Interface mutations in an antibody Fv modelled against translation initiation factor IF-1

A loop tyrosine, set between a proline and an aspartate, marks the site considered here on translation initiation factor IF-1 1 from Cupriavidus metallidurans. The binder is an antibody Fv, modelled against this loop and the neighbouring strands. All structures are computed, and each mutation's effect is inferred from the predicted interface rather than measured.

Target sequence: MAKEELIEFGGVVSEALPDNRYRVTLENGVEIWAYASGKMQKHRIRILAGDRVTLEMSPYDLTKGRINFRHKS

Starting Fv: VH: QVQLQESGPGLVKPSQTLSLTCSFSGFSSSPGYSQDGWIRQPSGKGLEWLAHILFDEILLYNPSLKSRLTISKDTSKNQVSLKITSVTAADTAVYFCAHEIVVAGGKLYWGQGTLVTVSS VL: DIQMTQSTSSLSASVGDRVTITCRASQSIDNSLNWYQQKPGKAVKLLIYYTNELASGVPSRFSGSGSGTDYTLTISSLQQEDFATYFCQQTYDGPVTFGQGTKLEIK

This is the structural model for those sequences.
């Protein structure tokens, strides 16, 4: 049983910031602050402006998103 | 400029239902993603989370209180409500509403709180 | 449920002091830790989210640090307006839980 219920969003990276942080524009046009998951950082996955990403948000905390996947097209 | 105002009965007798309303003002008509919640603070004690209602209408309740809580939202009136059934003196607290908007850096707003006393 | 413990309920300090307030989680919370300031008769104010991110409009003398189960809020040089009660909050897992608070008083 999952202990944490995560909300998933799709978005496009609008800006890459220092320290594996990003601005991401969601499907509804809202820009949020996001950080790369520890797994993505460990595997040194590069995330650039224009990349399509999947983010997770906790339903208990909407202040930031966690990027857990970078899509290839 | 989001402002929140709690409204409640002030005094409630034991075993009755406590009803609270939170009214929002100062936000755009379509922020997209948000969540609304209720938190309480008994006198001289810490904060206790009660419930959230999310933009997609998912309801989350504190499990220790879930059987007595109902959260609801009226988007046409910009209001969020909480009901607590079968109140006791343990439900005496200052009740806060909170509003969180999904934007860069997050926006989290709290009301100033409304005191509810449960007393015979 | 994840319990949040602030081991110090009250702390005395003088204007200009450097102050740290600690918060411990009953399990690892992966930096999902916020700090709030509460003054009597006023709305609760978010100071820090995600362990060390400063909320909008919060003075830079406030900072946060920590990982795993152990977290701290630091005020680098106390101002008169900083005397208040401070709560930590975990948002890692439901139910959302708060520390019992640390009241910062004038020495």
């Amino acid at each position: 049983m999952a202990k944490e219920e995560l909300i998933e969003f799709g978005g496009v990276v609008s800006e890459a910031l220092p320290d594996n942080r990003y601005r991401v524009t969601l499907e509804n046009g809202v820009e949020i602050w996001a950080y790369a998951s520890g797994k993505m950082q460990k595997h040194r996955i590069r995330i650039l402006a224009g990349d399509r990403v999947t983010l997770e948000m906790s339903p208990y905390d909407l202040t930031k998103g966690r990027i857990n996947f970078r899509h290839k097209s | 400029q989001v402002q929140l105002q709690e409204s409640g009965p002030g005094l409630v007798k034991p075993s009755q239902t406590l009803s609270l309303t939170c009214s929002f003002s100062g936000f755009s008509s379509s922020p997209g993603y948000s969540q609304d919640g209720w938190i309480r603070q008994p006198s001289g004690k810490g904060l206790e989370w009660l419930a959230h209602i999310l933009f997609d209408e998912i309801l989350l309740y504190n499990p220790s209180l879930k059987s007595r809580l109902t959260i609801s939202k009226d988007t046409s009136k910009n209001q969020v409500s909480l009901k607590i059934t079968s109140v006791t003196a343990a439900d005496t607290a200052v009740y806060f509403c909170a509003h969180e908007i999904v934007v860069a850096g997050g926006k989290l707003y709290w009301g100033q709180g409304t005191l509810v006393t449960v007393s015979s | 449920d994840i319990q949040m413990t602030q081991s110090t309920s009250s702390l005395s300090a003088s204007v200009g002091d450097r102050v740290t307030i600690t918060c411990r989680a009953s399990q690892s919370i992966d930096n999902s830790l916020n700090w709030y300031q509460q003054k009597p008769g006023k709305a609760v104010k978010l100071l820090i989210y995600y362990t060390n991110e400063l909320a909008s409009g919060v003075p830079s003398r406030f900072s946060g640090s920590g990982s795993g189960t152990d977290y701290t809020l630091t005020i680098s040089s106390l101002q008169q307006e900083d005397f208040a009660t401070y709560f930590c909050q975990q948002t890692y897992d439901g139910p959302v839980t708060f520390g019992q608070g640390t009241k910062l008083e004038i020495k």

Binder residues are labelled heavy or light and numbered sequentially along each chain, not by an antibody scheme. Each variant is compared with the baseline, the best design up to that point.

Swapping in heavy L54->Y is predicted to leave the Fv a weaker binder. The CDR-H2 leucine lies against target I7 and P59, a nonpolar surface suited to an aliphatic side chain. Tyrosine may be too bulky there, although the variant cannot be placed reliably enough to tell. The starting design remains the baseline.

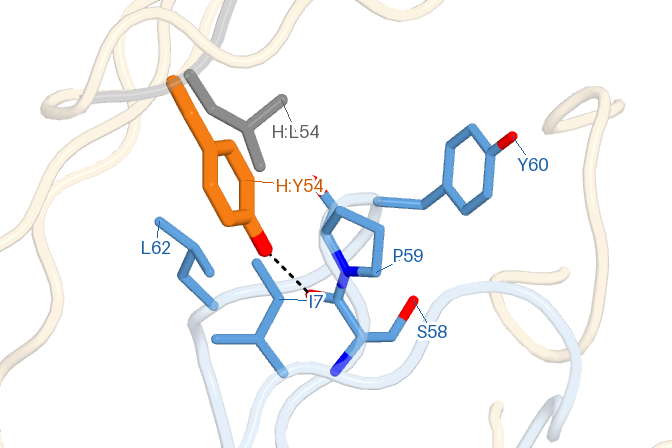
Heavy L54->Y, with the old side chain in gray, the new one in orange, and target I7, S58, P59, Y60 and L62 in blue. Here and below, any dashes link polar atoms that lie close in one sampled model; the description keeps to bonds found in a majority of the models.

The paired heavy L54->V and light N34->D mutations are predicted to be about neutral for affinity. The shorter valine keeps target P59 and trades I7 for L62, while heavy I58 picks up target I7, perhaps compensating. In CDR-L1, light N34 only grazes target D61, and the aspartate has no consistent partner. Heavy E100 also loses its hydrogen bond to the target L62 backbone. Neither mutation is kept.

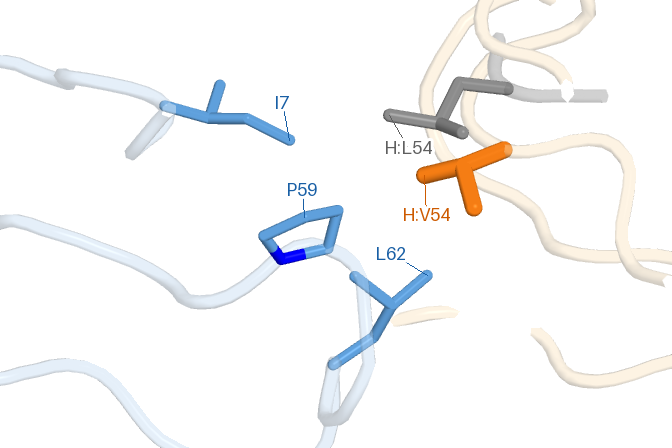
Heavy L54->V beside target I7, P59 and L62.

Should the Fv carry heavy Y33->V, its predicted affinity holds roughly steady. The CDR-H1 tyrosine rests on target F9, L26 and N28, whereas valine meets target F9 and L62. Heavy F55 lets go of target I7, and heavy A104 of target I32. A smaller hydrophobic group appears sufficient beside target F9, but the baseline retains tyrosine.

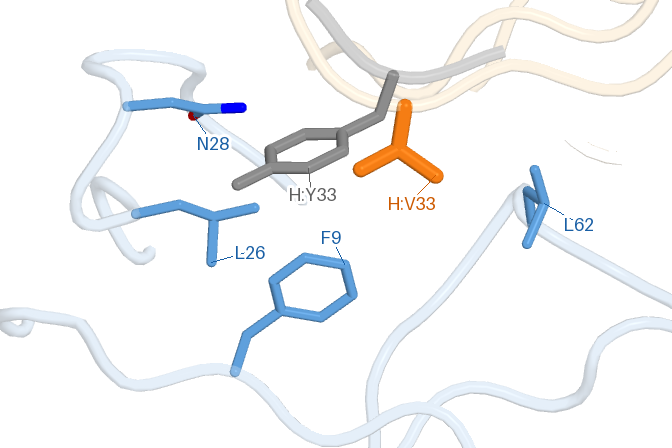
Heavy Y33->V with target F9, L26, N28 and L62.

The heavy L60->Y variant is modelled as binding more tightly than the baseline. Both side chains at this CDR-H2 position contact target P59 and Y60, and the aromatic ring may cover them more fully. Elsewhere, heavy L54 reaches target L62 and light T91 gains a hydrogen bond to target K64, so the benefit may be partly indirect. This variant becomes the baseline.

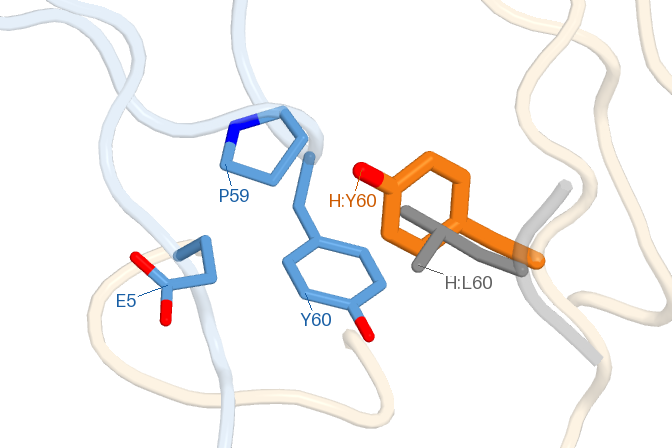
Heavy L60->Y near target E5, P59 and Y60.

Were the Fv to take on light S32->D, the predicted result would be a large loss of binding. The CDR-L1 serine makes only glancing contact with target K64. An aspartate near a lysine looks chemically reasonable, but the variant has no dependable modelled arrangement, and the contacts do not explain the loss. The baseline is unchanged.

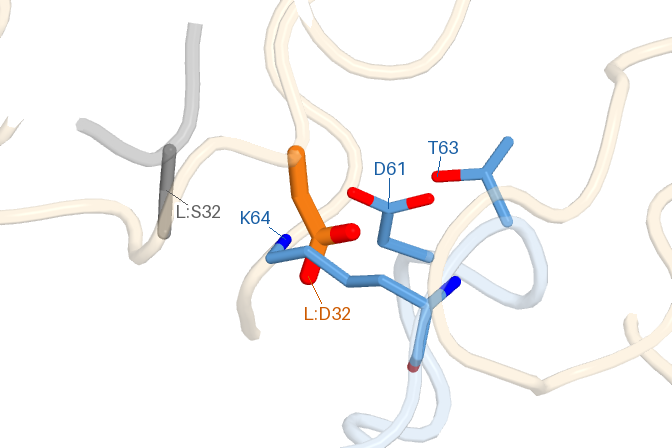
Light S32->D, superimposed on the baseline pose, with target D61, T63 and K64.

Introducing heavy G32->D together with heavy L54->F is expected to weaken binding. The CDR-H1 glycine skims target N28 and V30, and the leucine sits among target I7, P59 and L62. The new contacts are uncertain. Crowding by an aromatic ring would agree with heavy L54->Y, but replacing a flexible glycine with a charged residue could also contribute. Both mutations are dropped.

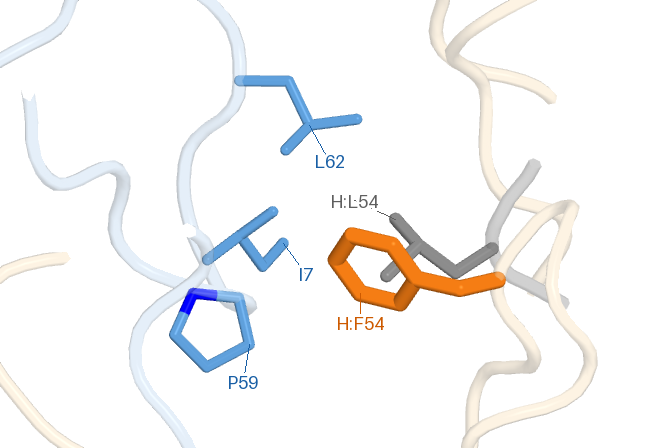
Heavy L54->F beside target I7, P59 and L62.

The light V96->I mutation sharply reduces predicted affinity. This CDR-L3 valine lies against target Y60, as do heavy W49 and H52, so the target ring sits where the two chains meet. Isoleucine adds just one methylene group, which suggests little spare room, though no reliable model of the variant confirms a clash. Valine stays.

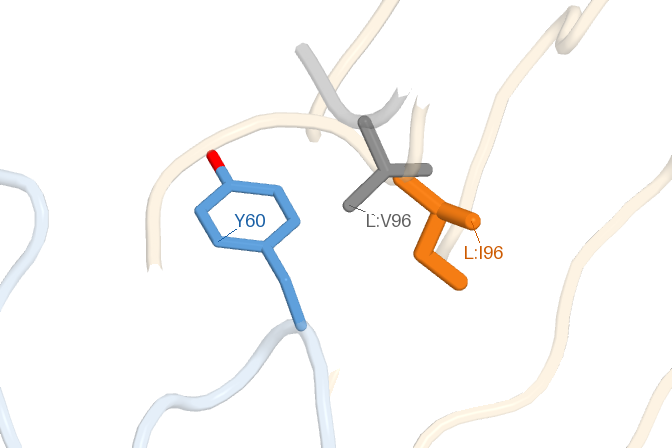
Light V96->I, superimposed on the baseline pose, with target Y60.

Should the Fv carry light V96->W, its computed affinity falls steeply. Tryptophan could in principle stack with target Y60, but it needs far more space than the valine that touches that ring. Its placement is unresolved, and a size limit is again the plausible reading. The mutation is not kept.

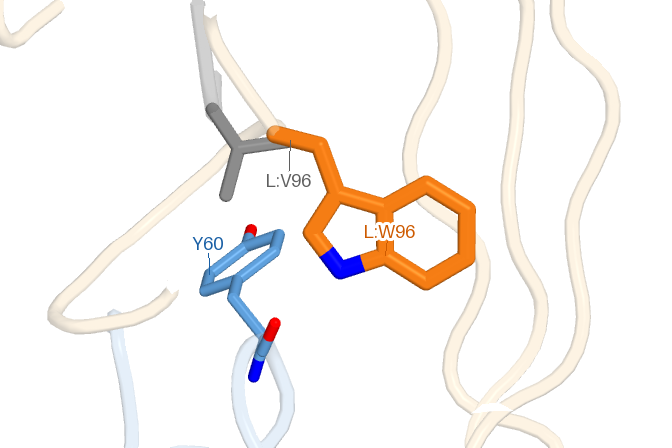
Light V96->W, superimposed on the baseline pose, with target Y60.

The light Y50->Q variant is modelled as binding more loosely than the baseline. The CDR-L2 tyrosine spreads across target R21, W33, Y35 and K64. Glutamine still leans on target K64 and forms hydrogen bonds to target D61, T63 and K64, but leaves the aromatic patch. Light Y49 also loses target W33, heavy L54 loses target L62, and heavy F55 loses target I7. The polar bonds apparently do not repay the lost packing, and tyrosine is retained.

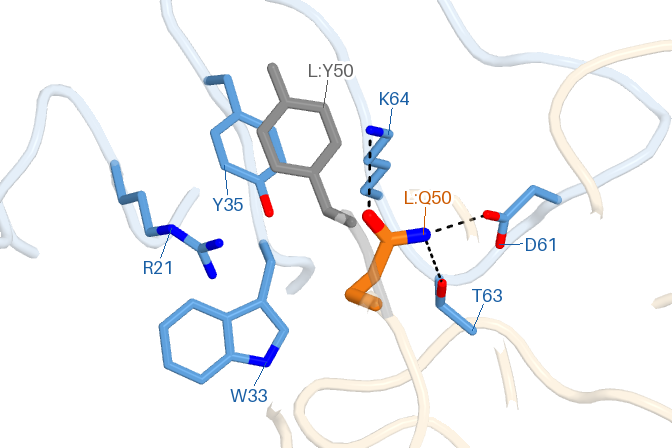
Light Y50->Q among target R21, W33, Y35, D61, T63 and K64.

Were the Fv to take on heavy Y33->T, a loss of binding would be expected. In this baseline the tyrosine touches target F9 and N28, and the threonine cannot be positioned with confidence. Similarly shaped valine is tolerated in the starting design, so a hydroxyl beside target F9 is a likelier cause than reduced size. The baseline stands.

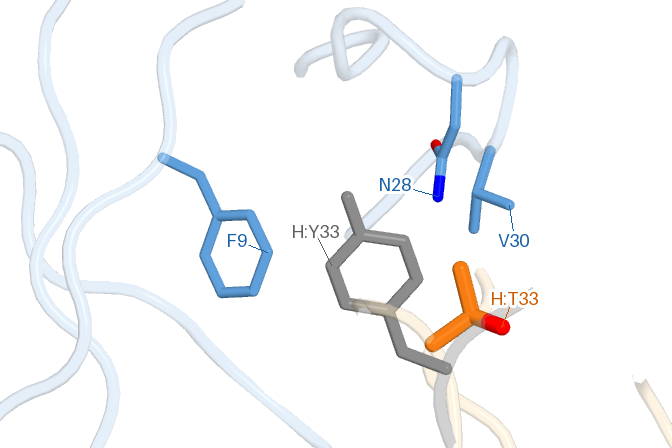
Heavy Y33->T with target F9, N28 and V30.

Swapping in light E53->D is predicted to give a weaker binder. The CDR-L2 glutamate forms a salt bridge with target R21 and lies along target W33. The shorter aspartate pairs with both target R21 and K64 but leaves the tryptophan. Although heavy A104 now reaches target W33, light Y50 loses target R21 and W33, and light T91 loses its hydrogen bond to target K64. Glutamate's extra length may support packing that matters more than added charge pairing, and it stays in the baseline.

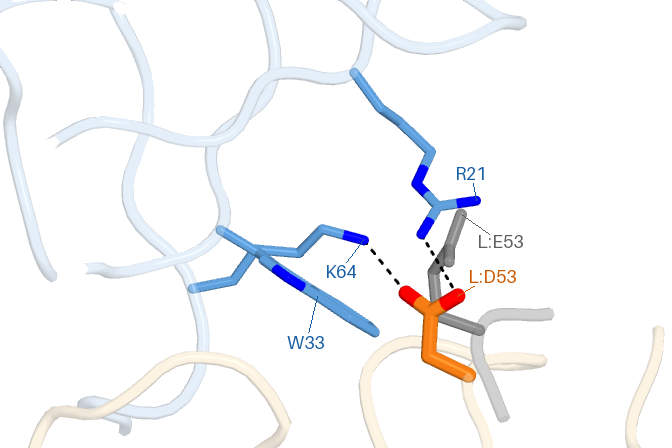
Light E53->D beside target R21, W33 and K64.

Combining light S32->Q with light V96->F greatly reduces predicted affinity. The serine at the edge of target K64 and the valine against target Y60 both give way to larger residues, whose positions are uncertain. The result fits the other enlargements of light V96, but the glutamine's share cannot be separated. Neither mutation is carried forward.

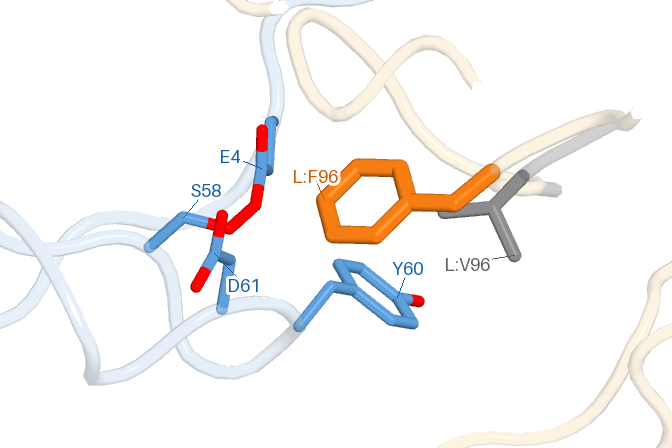
Light V96->F with target E4, S58, Y60 and D61.

Should the Fv carry both heavy Y60->L and light S32->D, its predicted affinity rises. The restored leucine contacts target P59 and Y60, as the tyrosine does. Where serine only brushes target K64, light D32 forms a salt bridge with it, and also rests against target M1 and hydrogen bonds to its backbone. Light T91 gives up its bond to target K64.

The same aspartate is strongly disfavored alongside heavy Y60, while leucine without the aspartate is simply the lower-ranked starting design. The gain therefore belongs to the combination, and the contacts do not show why the positions depend on each other. The pair enters the baseline.

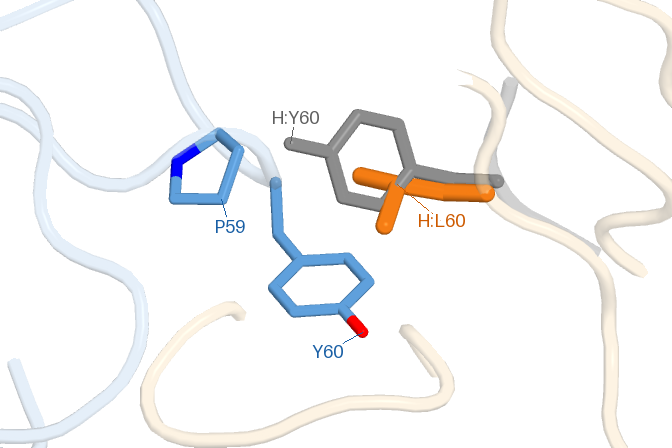
Heavy Y60->L beside target P59 and Y60.

The heavy E100->T variant is computed to bind more tightly than the baseline. The CDR-H3 glutamate touches target L62 and hydrogen bonds to the target T63 backbone, but holds its negative charge close to target D61. Threonine keeps the leucine contact, gives up that bond and presumably relieves the repulsion. Heavy Q35 gains a hydrogen bond to the target L62 backbone, and light T91 regains its bond to target K64. Packing is lost between heavy F55 and target I7, heavy A104 and target I32, and light Y49 and target T63. The mutation is kept.

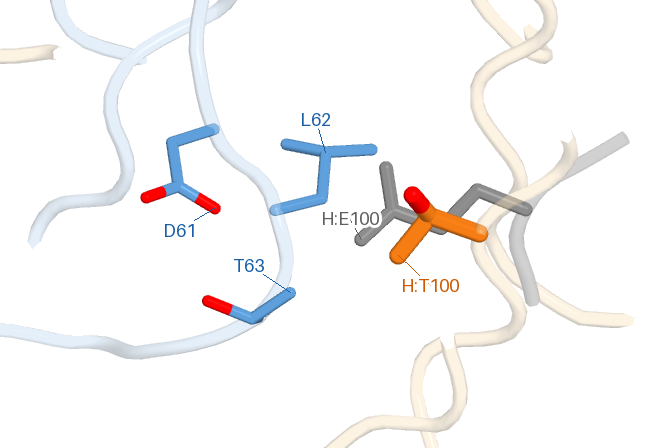
Heavy E100->T with target D61, L62 and T63.

Were the Fv to take on heavy V102->T, little change in binding would be expected. The CDR-H3 valine contacts target I32 and L62, and threonine contacts target M57 and L62. Their shared branched shape may matter more here than polarity. The baseline keeps valine.

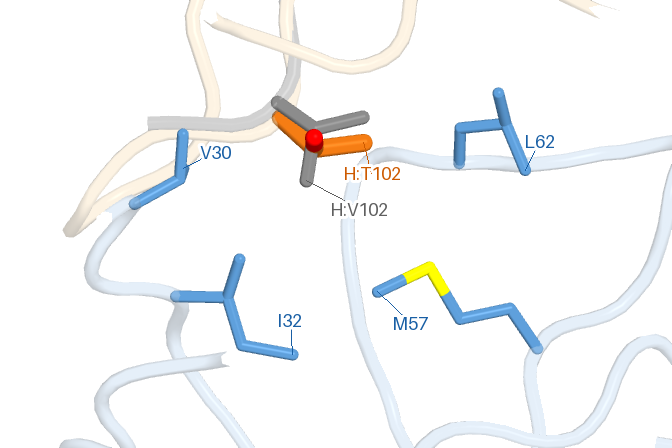
Heavy V102->T among target V30, I32, M57 and L62.

Swapping in heavy V102->Y and light D30->L is predicted to leave a weaker binder. Tyrosine touches target V30 in place of I32 and L62. In CDR-L1, the aspartate lies just within reach of target M1 and R66, while leucine makes no lasting contact. Heavy H52 loses its hydrogen bond to the target P59 backbone, and heavy A104 its packing against target E31. The bulky ring, the removal of a negative charge near an arginine, or both could be responsible. Neither mutation is adopted.

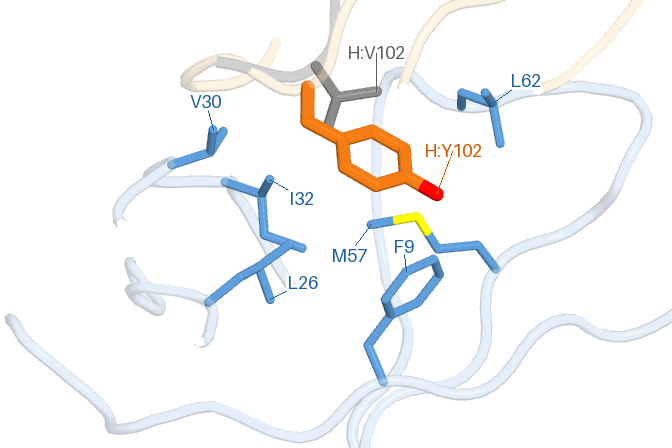
Heavy V102->Y among target F9, L26, V30, I32, M57 and L62.

The best design overall carries light S32->D and heavy E100->T, with heavy position 60 back at leucine. Its predicted binding is far better than that of the start, and its interface is modelled with moderate confidence.

Final Fv: VH: QVQLQESGPGLVKPSQTLSLTCSFSGFSSSPGYSQDGWIRQPSGKGLEWLAHILFDEILLYNPSLKSRLTISKDTSKNQVSLKITSVTAADTAVYFCAHTIVVAGGKLYWGQGTLVTVSS VL: DIQMTQSTSSLSASVGDRVTITCRASQSIDNDLNWYQQKPGKAVKLLIYYTNELASGVPSRFSGSGSGTDYTLTISSLQQEDFATYFCQQTYDGPVTFGQGTKLEIK

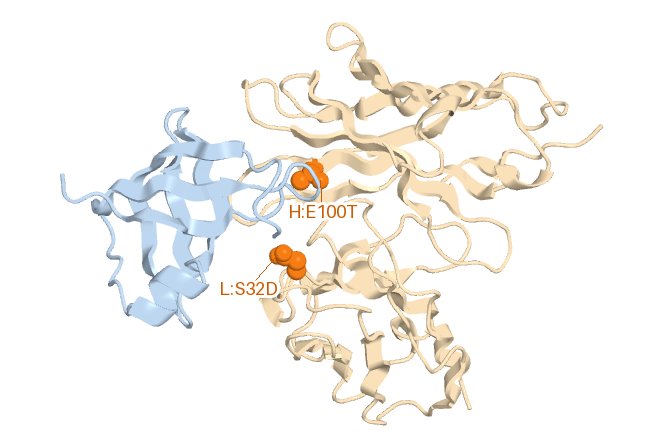
The whole final complex, with the target in pale blue, the binder in pale orange, and light D32 and heavy T100 as orange spheres.

The predictions favor a binder that fits closely around the target loop from P59 to K64. Target Y60 is held by heavy W49, H52 and L60 and by light V96, where valine is preferred to every larger residue tried. Near target D61 and L62, neutral polar side chains serve well, including heavy Q35, heavy T100 and light T91, and a negative charge at heavy 100 is best avoided. Acidic residues are favored opposite the target's basic ones: glutamate rather than aspartate at light 53 for target R21, and aspartate at light 32 for target K64, provided heavy 60 is leucine rather than tyrosine.

On the strands, the predictions favor an aromatic ring at light 50 over target W33 and Y35, and tyrosine or valine rather than threonine at heavy 33 beside target F9. Heavy 54 suits an aliphatic residue and heavy 102 a small branched one. Every variant with an aromatic residue at heavy 54, heavy 102 or light 96 has lower predicted affinity, although some also carry a second mutation. Added polar contacts are not favored where they cost packing against target W33.